# Reading a three-helix minibinder against a DUF86 domain, substitution by substitution

## The surface being covered

The surface this binder covers is mostly helical, with a short loop stretch at either side, and it mixes aromatic and greasy side chains with charged ones. It belongs to a DUF86 domain-containing protein from Candidatus Lokiarchaeota archaeon. The binder is an 84-residue bundle of three helices. All structures and outcomes here were computed, not measured, so whether any of these designs really binds is unknown.

Target sequence: MEQRKRTYKIYIDNAISDLVNVLKSAQRTNKVFCRSEFFSRPEETASIEISMRLETILEEIIKSKNKLLTLDEDDLATLDVALNLYRIKLFHNYSENIDANILMRLYRVHLEIRYHLMDPKYKTMIPP

Starting binder sequence: MSEEEKKKREEKKKKAREAAKKAYEILSKIFNVGKYSAEEALSNFLKHRKELKKAHEEIYSFDEETKEIAMSLLAFFLINESKR

Predicted starting complex, target first:
């Protein structure tokens, strides 16, 4: 049975520690699935899937020797979510002095992810 | 669960959802995929920095439970768009 059709290679070189922080921060945010009374079934299901994929991505980063991640489309989507959540959280942690180098390192990875998610074969509706 | 508790939960969820939608809309403006080079996308982030900071302050002004709900709903909105 043919399954996972495509994987994508993401070069994370000098952003490893930043990405670990991003992923762990997203894991803390996604812990609310234990409060299922506030969420619909689809919201709860999404939360569980995100939590599982965050763990998988973290394990892949830790095992990577060449600073190259091989991720499927769902992992890319999860990492995209984690990066966007982190942009909101940065103002909490770095309200006065956000390090521009951290922003640029994370931004380059984020754009590479977004490029793969925008593959012409796979179109999404993204509001302007 | 009492009616009073149900009302409180719905009020928290409504407030959290509204704040999460605002944050989602701002993040969508920052990353309009396929339209920007890396330099233009960074410039766009800096341009919307004030709006994003305001959305952050709104969510972080909530009590801990409401804040957690808002951030979880934001993650839900984001994953739905990333997969579509």
């Amino acid at each position: 049975m043919e399954q996972r059709k495509r994987t994508y290679k993401i070069y994370i070189d000098n952003a490893i520690s930043d990405l670990v922080n991003v992923l762990k921060s997203a894991q803390r945010t996604n812990k609310v699935f234990c409060r299922s009374e506030f969420f619909s079934r689809p919201e709860e299901t999404a939360s569980i899937e995100i939590s599982m994929r965050l763990e998988t991505i973290l394990e892949e980063i830790i095992k990577s020797k060449n600073k190259l991640l091989t991720l499927d489309e769902d992992d890319l989507a999860t990492l995209d979510v984690a990066l966007n959540l982190y942009r909101i959280k940065l103002f909490h942690n770095y309200s006065e002095n956000i390090d521009a180098n951290i922003l640029m390192r994370l931004y380059r990875v984020h754009l590479e992810i977004r490029y793969h998610l925008m593959d012409p074969k796979y179109k999404t509706m993204i509001p302007p | 669960m009492s009616e009073e508790e149900k009302k409180k939960r719905e009020e928290k969820k409504k407030k959290a959802r509204e704040a999460a939608k605002k944050a989602y809309e701002i993040l969508s403006k920052i990353f309009n995929v396929g339209k920007y080079s890396a330099e233009e996308a960074l410039s766009n982030f800096l341009k919307h920095r004030k709006e994003l900071k305001k959305a952050h302050e709104e969510i972080y002004s909530f009590d801990e439970e409401t804040k957690e709900i808002a951030m979880s709903l934001l993650a839900f909105f984001l994953i739905n768009e990333s997969k579509r």

In the starting model, binder helix 1 ran past the target's Phe38 and Glu43 and ended with Leu27 against Asn84 and Arg87. The loop after it placed Phe31 and Val33 near target residues such as Tyr107 and Arg114. Helix 2 crossed Tyr107, Leu103 and Phe91, while helix 3 lay along Phe39, Ile50, Ala77, Val81 and Leu85. Below, "the parent" is the best design so far, and a mutant replaces it only by scoring above it.

## Helices 3 and 2 against Leu85 and Phe91

Ala75Met enlarged a small side chain in binder helix 3 that sat against the target's Leu85. The mutant scored far below the parent, which stayed unchanged. Met75 actually touched more of the target: Ala26, Thr29, Asn30, Ile50 and Val81 as well as Leu85. The contact list therefore doesn't explain the drop; perhaps the spot was too tight for the extra bulk.

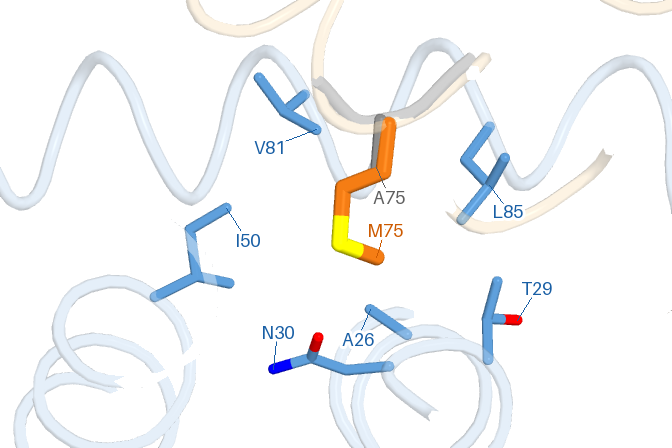
Ala75Met in close-up, with the old side chain in gray, the new one in orange and the target's Ala26, Thr29, Asn30, Ile50, Val81 and Leu85 in blue. Throughout, dashed lines are the polar contacts of just the one model drawn; the text counts only contacts that most of the models share.

Next came Leu52Lys in helix 2, where Leu52 had packed against the target's Arg87, Ile88 and Phe91. This substitution was predicted to be strongly harmful and was dropped. Lys52 kept no steady contact with the target, and Lys13 in helix 1 lost its hydrogen bond to the backbone of Phe38. A likely reason is that a charged side chain replaced a greasy one beside Ile88 and Phe91.

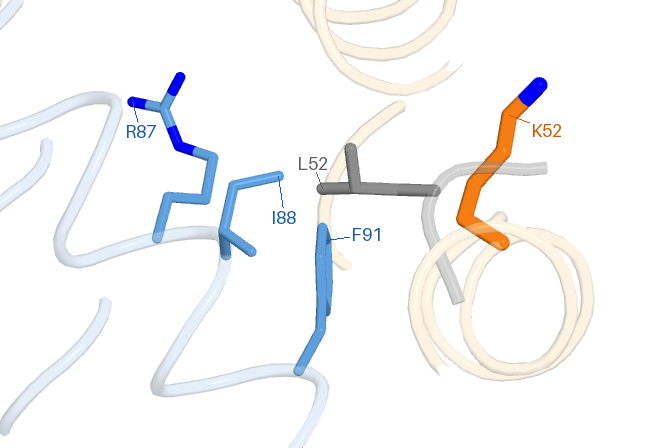
Leu52Lys in close-up, with the target's Arg87, Ile88 and Phe91.

One position along, Lys53Tyr replaced a lysine that rested against the target's Phe91. Here too the mutant scored far below the parent and was not kept. The model could not place it reliably, so there are no new contacts to interpret and the cause stays open.

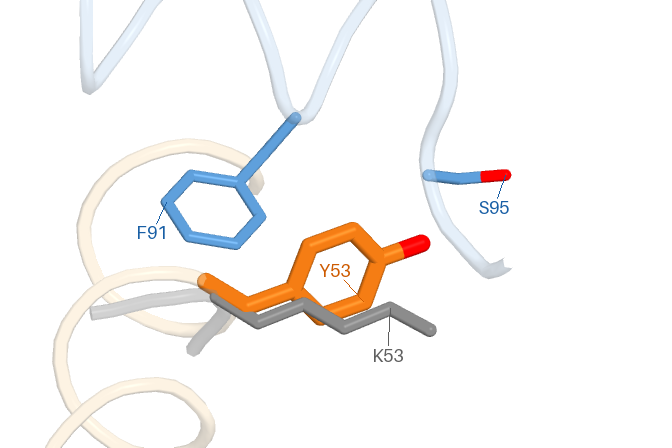
Lys53Tyr in close-up, with the target's Phe91 and Ser95.

## Around Val81 and Arg87

This mutant carried three substitutions. Asn32Phe changed a loop residue with no steady target contact. Ile79Leu changed a helix 3 residue packed on the target's Ile50, Ala77 and Val81. Lys83Glu reversed the charge of a lysine that formed salt bridges with Glu49 and Asp74. The trio scored far below the parent, so none was carried forward. The binder shifted on the target, leaving Leu79 against Phe33 and Val81, Phe32 with only a backbone hydrogen bond to Tyr107, and Glu83 with no steady contact. Placing an acid near two target acids may have contributed, but the trio doesn't separate the effects.

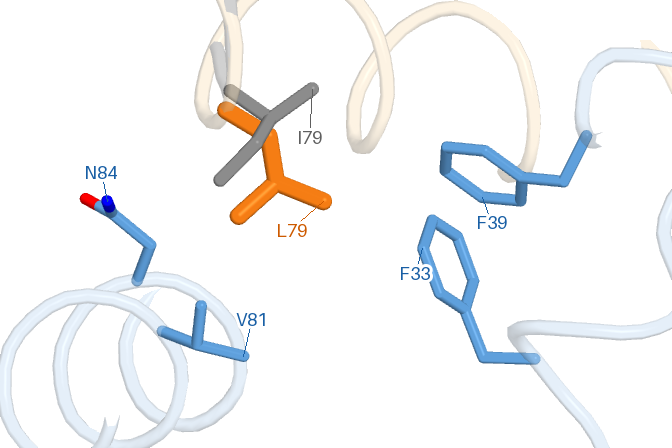
Ile79Leu in close-up, with the old binder laid onto the new pose and the target's Phe33, Phe39, Val81 and Asn84 drawn.

Leu27Asp came next, near the end of helix 1, where Leu27 had packed on the target's Asn84 and Arg87. It was predicted to be strongly harmful, and the parent stood. Asp27 did form a salt bridge with Arg87, but the pose shifted and helix 1 lost contacts with Phe38. The new ion pair probably did not repay the loss of a greasy side chain.

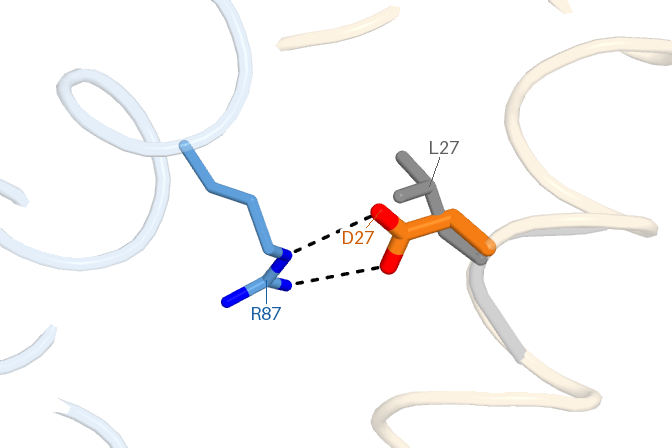
Leu27Asp in close-up, with the old binder laid onto the new pose and the target's Arg87 drawn.

Ile79Leu was then tried alone, in the same parent, with Ile79 still on Ile50, Ala77 and Val81. This mutant scored plainly above the parent and became the new one. Leu79 kept all three contacts and added the target's Ala46, so the leucine shape may simply fill this greasy strip better. The result also suggests that the earlier trio's fall came from Asn32Phe, Lys83Glu or the combination, rather than from Ile79Leu by itself.

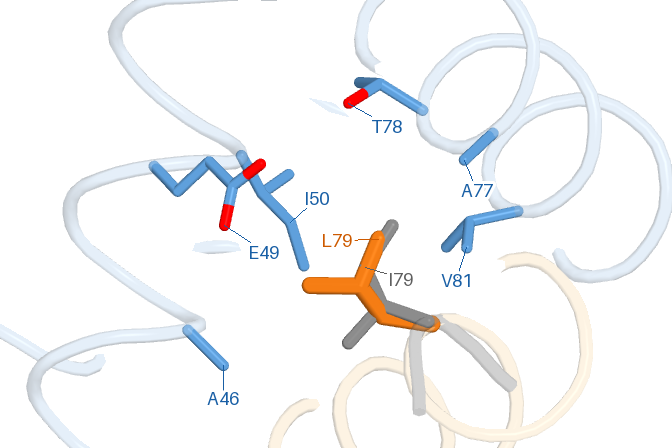
Ile79Leu in close-up, with the target's Ala46, Glu49, Ile50, Ala77, Thr78 and Val81.

## Helix 1 and the start of helix 2

With Leu79 in place, the next mutant combined Leu27Asn, Ser28Asn and Ala38Glu. Leu27 packed on the target's Asn84, Arg87 and Ile88, Ser28 had no steady contact, and Ala38, at the start of helix 2, only grazed Leu111. Together they scored far below the parent and were discarded. No reliable placement emerged for any of the three. Losing the greasy Leu27 is a plausible cause, but the mutant doesn't isolate it.

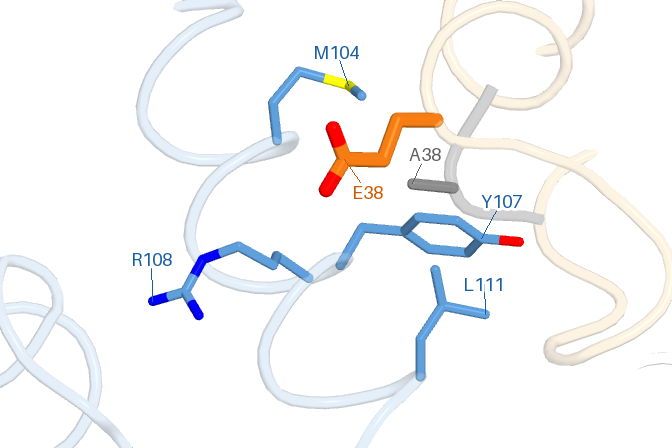
Ala38Glu in close-up, with the target's Met104, Tyr107, Arg108 and Leu111.

Lys8Glu reversed a charge early in helix 1, at a residue with no steady contact with the target. It was predicted to be harmless, scoring level with the parent, and was not carried forward. Glu8 touched nothing on the target either, which fits the flat result.

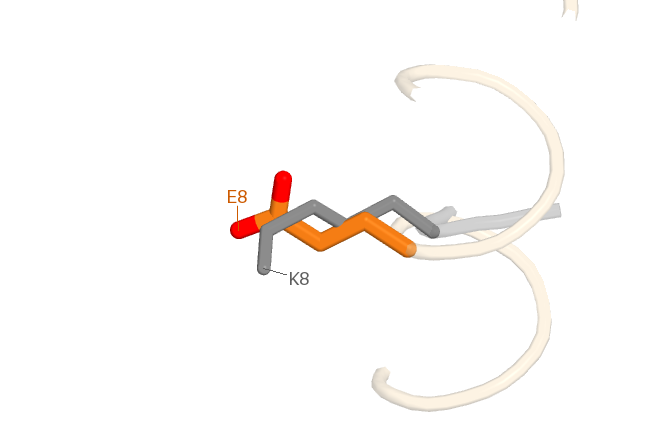
Lys8Glu in close-up, with no target residue close enough to be drawn.

Three helix 2 substitutions followed together: Ala38Glu, Leu52Ile and His56Val. Ala38 still only grazed Leu111, Leu52 packed on Ile88 and Phe91, and His56 lay on Ile88, Phe91 and His92 while hydrogen-bonding to the backbone of Ile88. The combination scored plainly above the parent, and all three were carried forward. Glu38 formed a salt bridge with the target's Arg108 and packed on Tyr107; Ile52 kept Phe91, and Val56 kept all its packing partners. The added charge pairing is a reasonable explanation, though the three cannot be ranked.

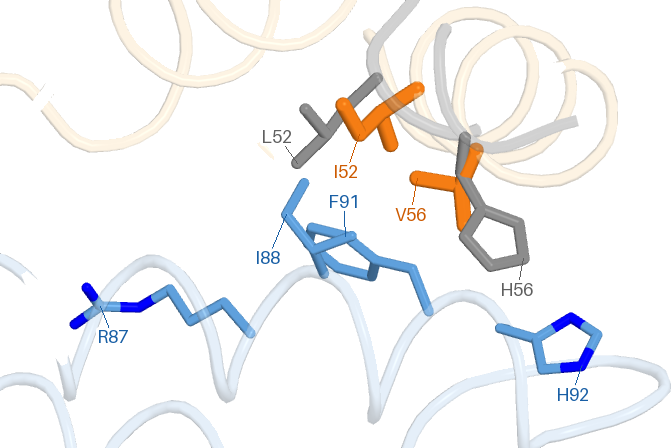
His56Val and Leu52Ile in close-up, with the target's Arg87, Ile88, Phe91 and His92.

## Contacts with Phe39, Phe91 and Leu103

The next set was Tyr36Asn, Glu57Asp and Leu73Phe. Tyr36 made a backbone hydrogen bond to the target's Tyr107, Glu57 hydrogen-bonded to His92, and Leu73 packed on Phe39 and Glu43. This mutant scored below the parent and was dropped. All three new residues kept those contacts, but binder Lys13 and Arg17 both lost their salt bridges with the target's Glu43. That lost charge pairing may explain the drop; which substitution caused it is unclear.

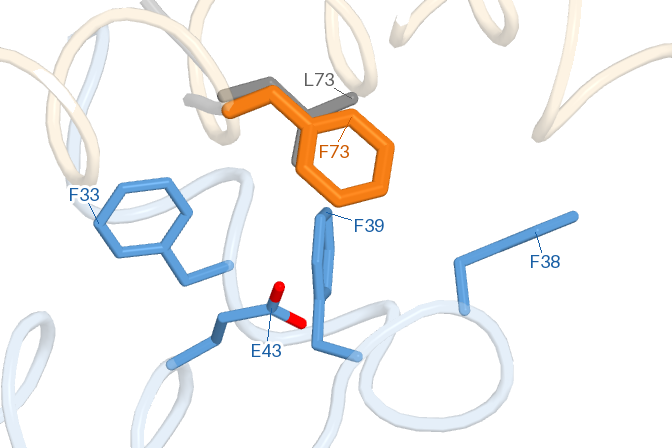
Leu73Phe in close-up, with the target's Phe33, Phe38, Phe39 and Glu43.

Leu27Phe, Phe45Leu and Leu78Ile reshaped three greasy residues at once. Leu27 touched Asn84 and Arg87, Phe45 touched Phe91, Ile98 and Leu103, and Leu78 touched Val81, Asn84 and Leu85. As a set they were predicted to be harmful, and the parent held. Phe27 reached only Ile88, Leu45 only Phe91, and Ile78 traded Leu85 for Asp80. Poorer shape matching seems likely, without pointing to one culprit.

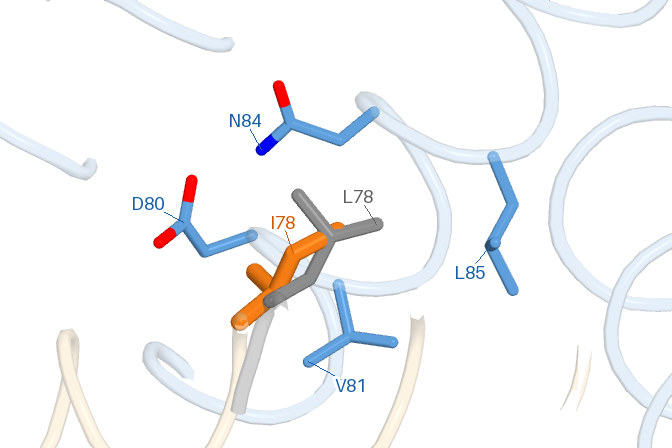
Leu78Ile in close-up, with the target's Asp80, Val81, Asn84 and Leu85.

Another trio paired Glu38Asp with Phe45Trp and Val56Thr. Glu38 held Arg108 and Tyr107, Phe45 packed on Phe91, Ile98 and Leu103, and Val56 packed on Ile88, Phe91 and His92. It scored below the parent and was rejected. Trp45 gained a broad set of contacts, including a hydrogen bond to His110, and Thr56 hydrogen-bonded to His92, but the pose shifted and Asp38 lost Arg108. The shorter acid may have been unable to keep that pairing, though its share of the loss is unknown.

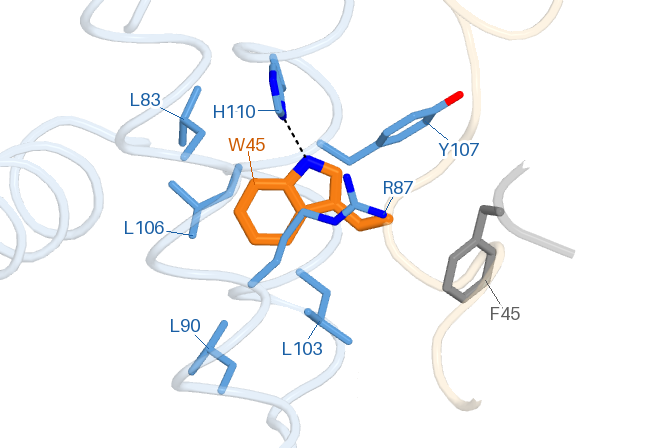
Phe45Trp in close-up, with the old binder laid onto the new pose and the target's Leu83, Arg87, Leu90, Leu103, Leu106, Tyr107 and His110 drawn.

## The Tyr107 and Arg108 side

Glu38Ala was tested with Glu68Gln and Phe76Tyr. Glu38 was still paired with Arg108, Glu68 had no steady contact, and Phe76 packed on the target's Pro42, Glu43 and Ala46. The mutant scored far below the parent and went no further. Ala38 rested on Met104 and Tyr107 without any salt bridge, Gln68 met Val32, and Tyr76 kept its partners. The missing charge pair is a likely contributor, but not an isolated one.

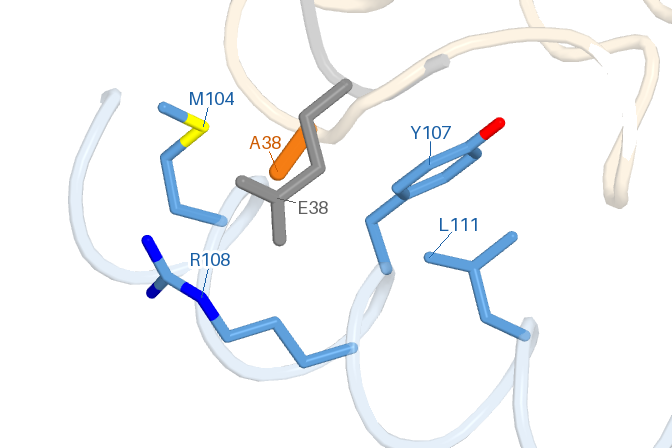
Glu38Ala in close-up, with the target's Met104, Tyr107, Arg108 and Leu111.

Asn32Met returned to the loop after helix 1, where Asn32 just brushed Tyr107. Alone, it was predicted to be strongly harmful, and Asn32 stayed. Met32 had no steady contact, while neighboring Phe31 lost Phe91 and Val33 lost Tyr107. The loop may have been disturbed, but the contacts don't say why.

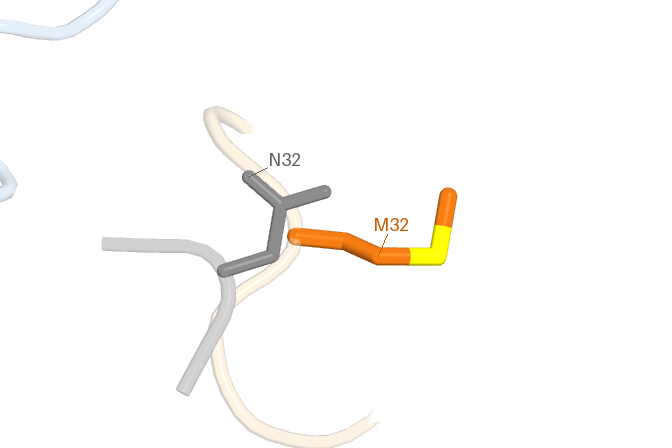
Asn32Met in close-up, with the old binder laid onto the new pose and no target residue close enough to be drawn.

Ala41Asp put an acid into helix 2 where Ala41 packed on the target's Tyr107. The mutant scored far below the parent, so alanine remained. Asp41 still packed on Tyr107 and even gained a backbone hydrogen bond to it, but Leu27 lost Asn84 and Arg87. A charge on this snug, largely nonpolar contact was probably costly.

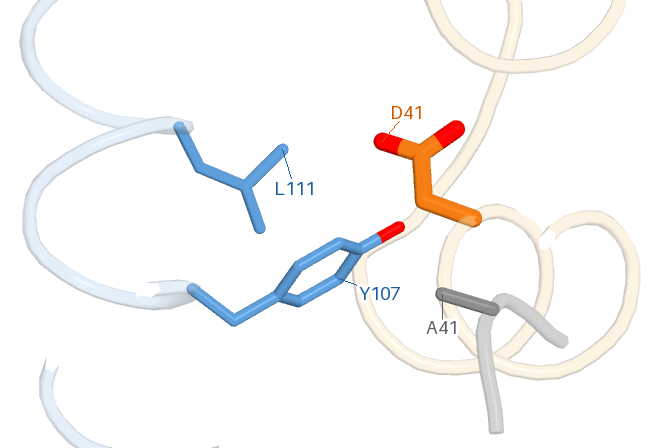
Ala41Asp in close-up, with the target's Tyr107 and Leu111.

Lys13Leu, Glu38Lys and Leu42Glu were then combined. Lys13 hydrogen-bonded to the backbone of Phe38 and paired with Glu43, Glu38 paired with Arg108, and Leu42 packed on Met104. The result was far below the parent, and nothing was kept. Leu13 retained only Phe38, Lys38 moved to Leu111, and Glu42 to Tyr107. Two salt bridges to the target disappeared, a plausible joint cause.

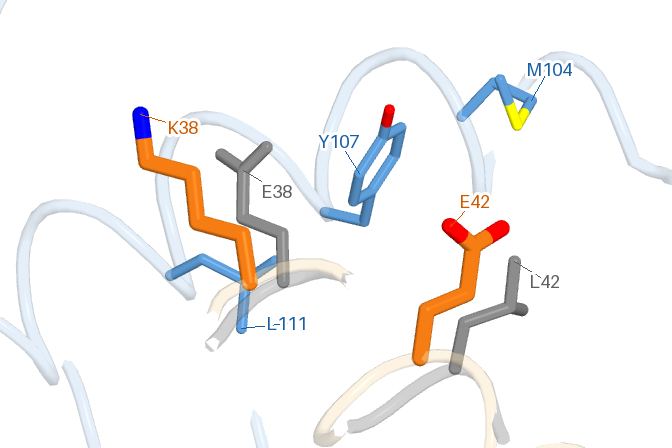
Glu38Lys and Leu42Glu in close-up, with the old binder laid onto the new pose and the target's Met104, Tyr107 and Leu111 drawn.

Ile30Lys, Glu38Pro and Val56Ile formed the next mutant. Ile30 had no steady contact, Glu38 held Arg108, and Val56 packed on Ile88, Phe91 and His92. It too scored far below the parent and was set aside. Lys30 touched nothing, Pro38 packed on Tyr107, Arg108 and Leu111, and Ile56 lost Phe91. Proline cannot form the salt bridge that glutamate did, which may be part of the answer.

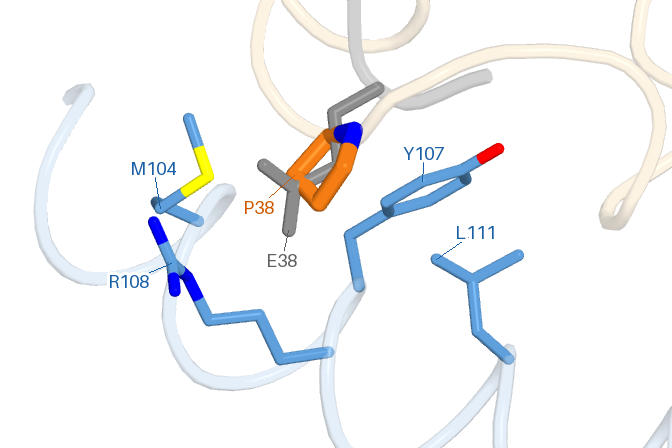
Glu38Pro in close-up, with the target's Met104, Tyr107, Arg108 and Leu111.

## The complete interface

The best design overall was therefore the starting binder with Ile79Leu, Ala38Glu, Leu52Ile and His56Val. It scored far above the start, and its modelled interface was a confident one.

Final binder sequence: MSEEEKKKREEKKKKAREAAKKAYEILSKIFNVGKYSEEEALSNFLKHRKEIKKAVEEIYSFDEETKEIAMSLLAFFLLNESKR

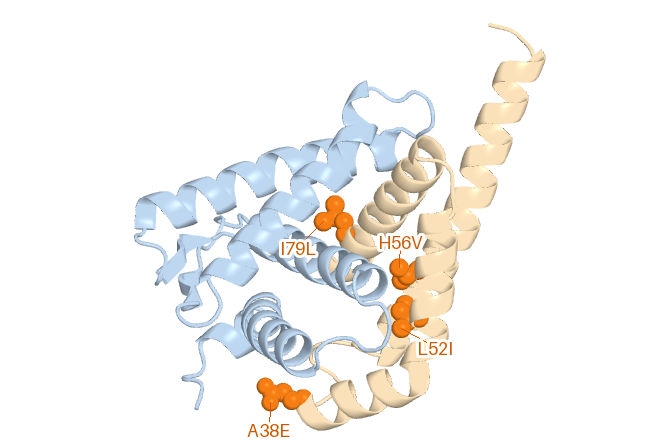
The whole final complex, with the target in pale blue, the binder in pale orange and the side chains that differ from the start as orange spheres.

## What this target wants from a binder

The predictions favor a greasy core with charges kept to its edges. Against the target's Ala46, Ile50, Ala77 and Val81, leucine at binder position 79 has the clearest support, since it helped alone. Position 75, facing Leu85, favors small alanine over methionine. Position 27 favors leucine: aspartate failed alone, and asparagine and phenylalanine fell within groups. Near Phe91, position 52 favors a greasy residue and rejects lysine, while position 53 favors lysine over tyrosine. Phenylalanine at 45 and valine at 56 look suitable, but their alternatives were tested only in groups.

Beside Tyr107, position 41 favors alanine over aspartate. Glutamate at 38 can pair with Arg108; every later replacement there came in a lower-scoring group, so its value is likely rather than proven. Lys13 and Arg17 suit Glu43 by charge. Asn32 is best left alone, for reasons the contacts don't reveal, whereas position 8 seems free to vary.

What to avoid is a charge buried in greasy packing, or bulk added merely to gain contacts. Ala75Met, Leu27Asp and Ala41Asp each gained an interaction and were still predicted to be harmful.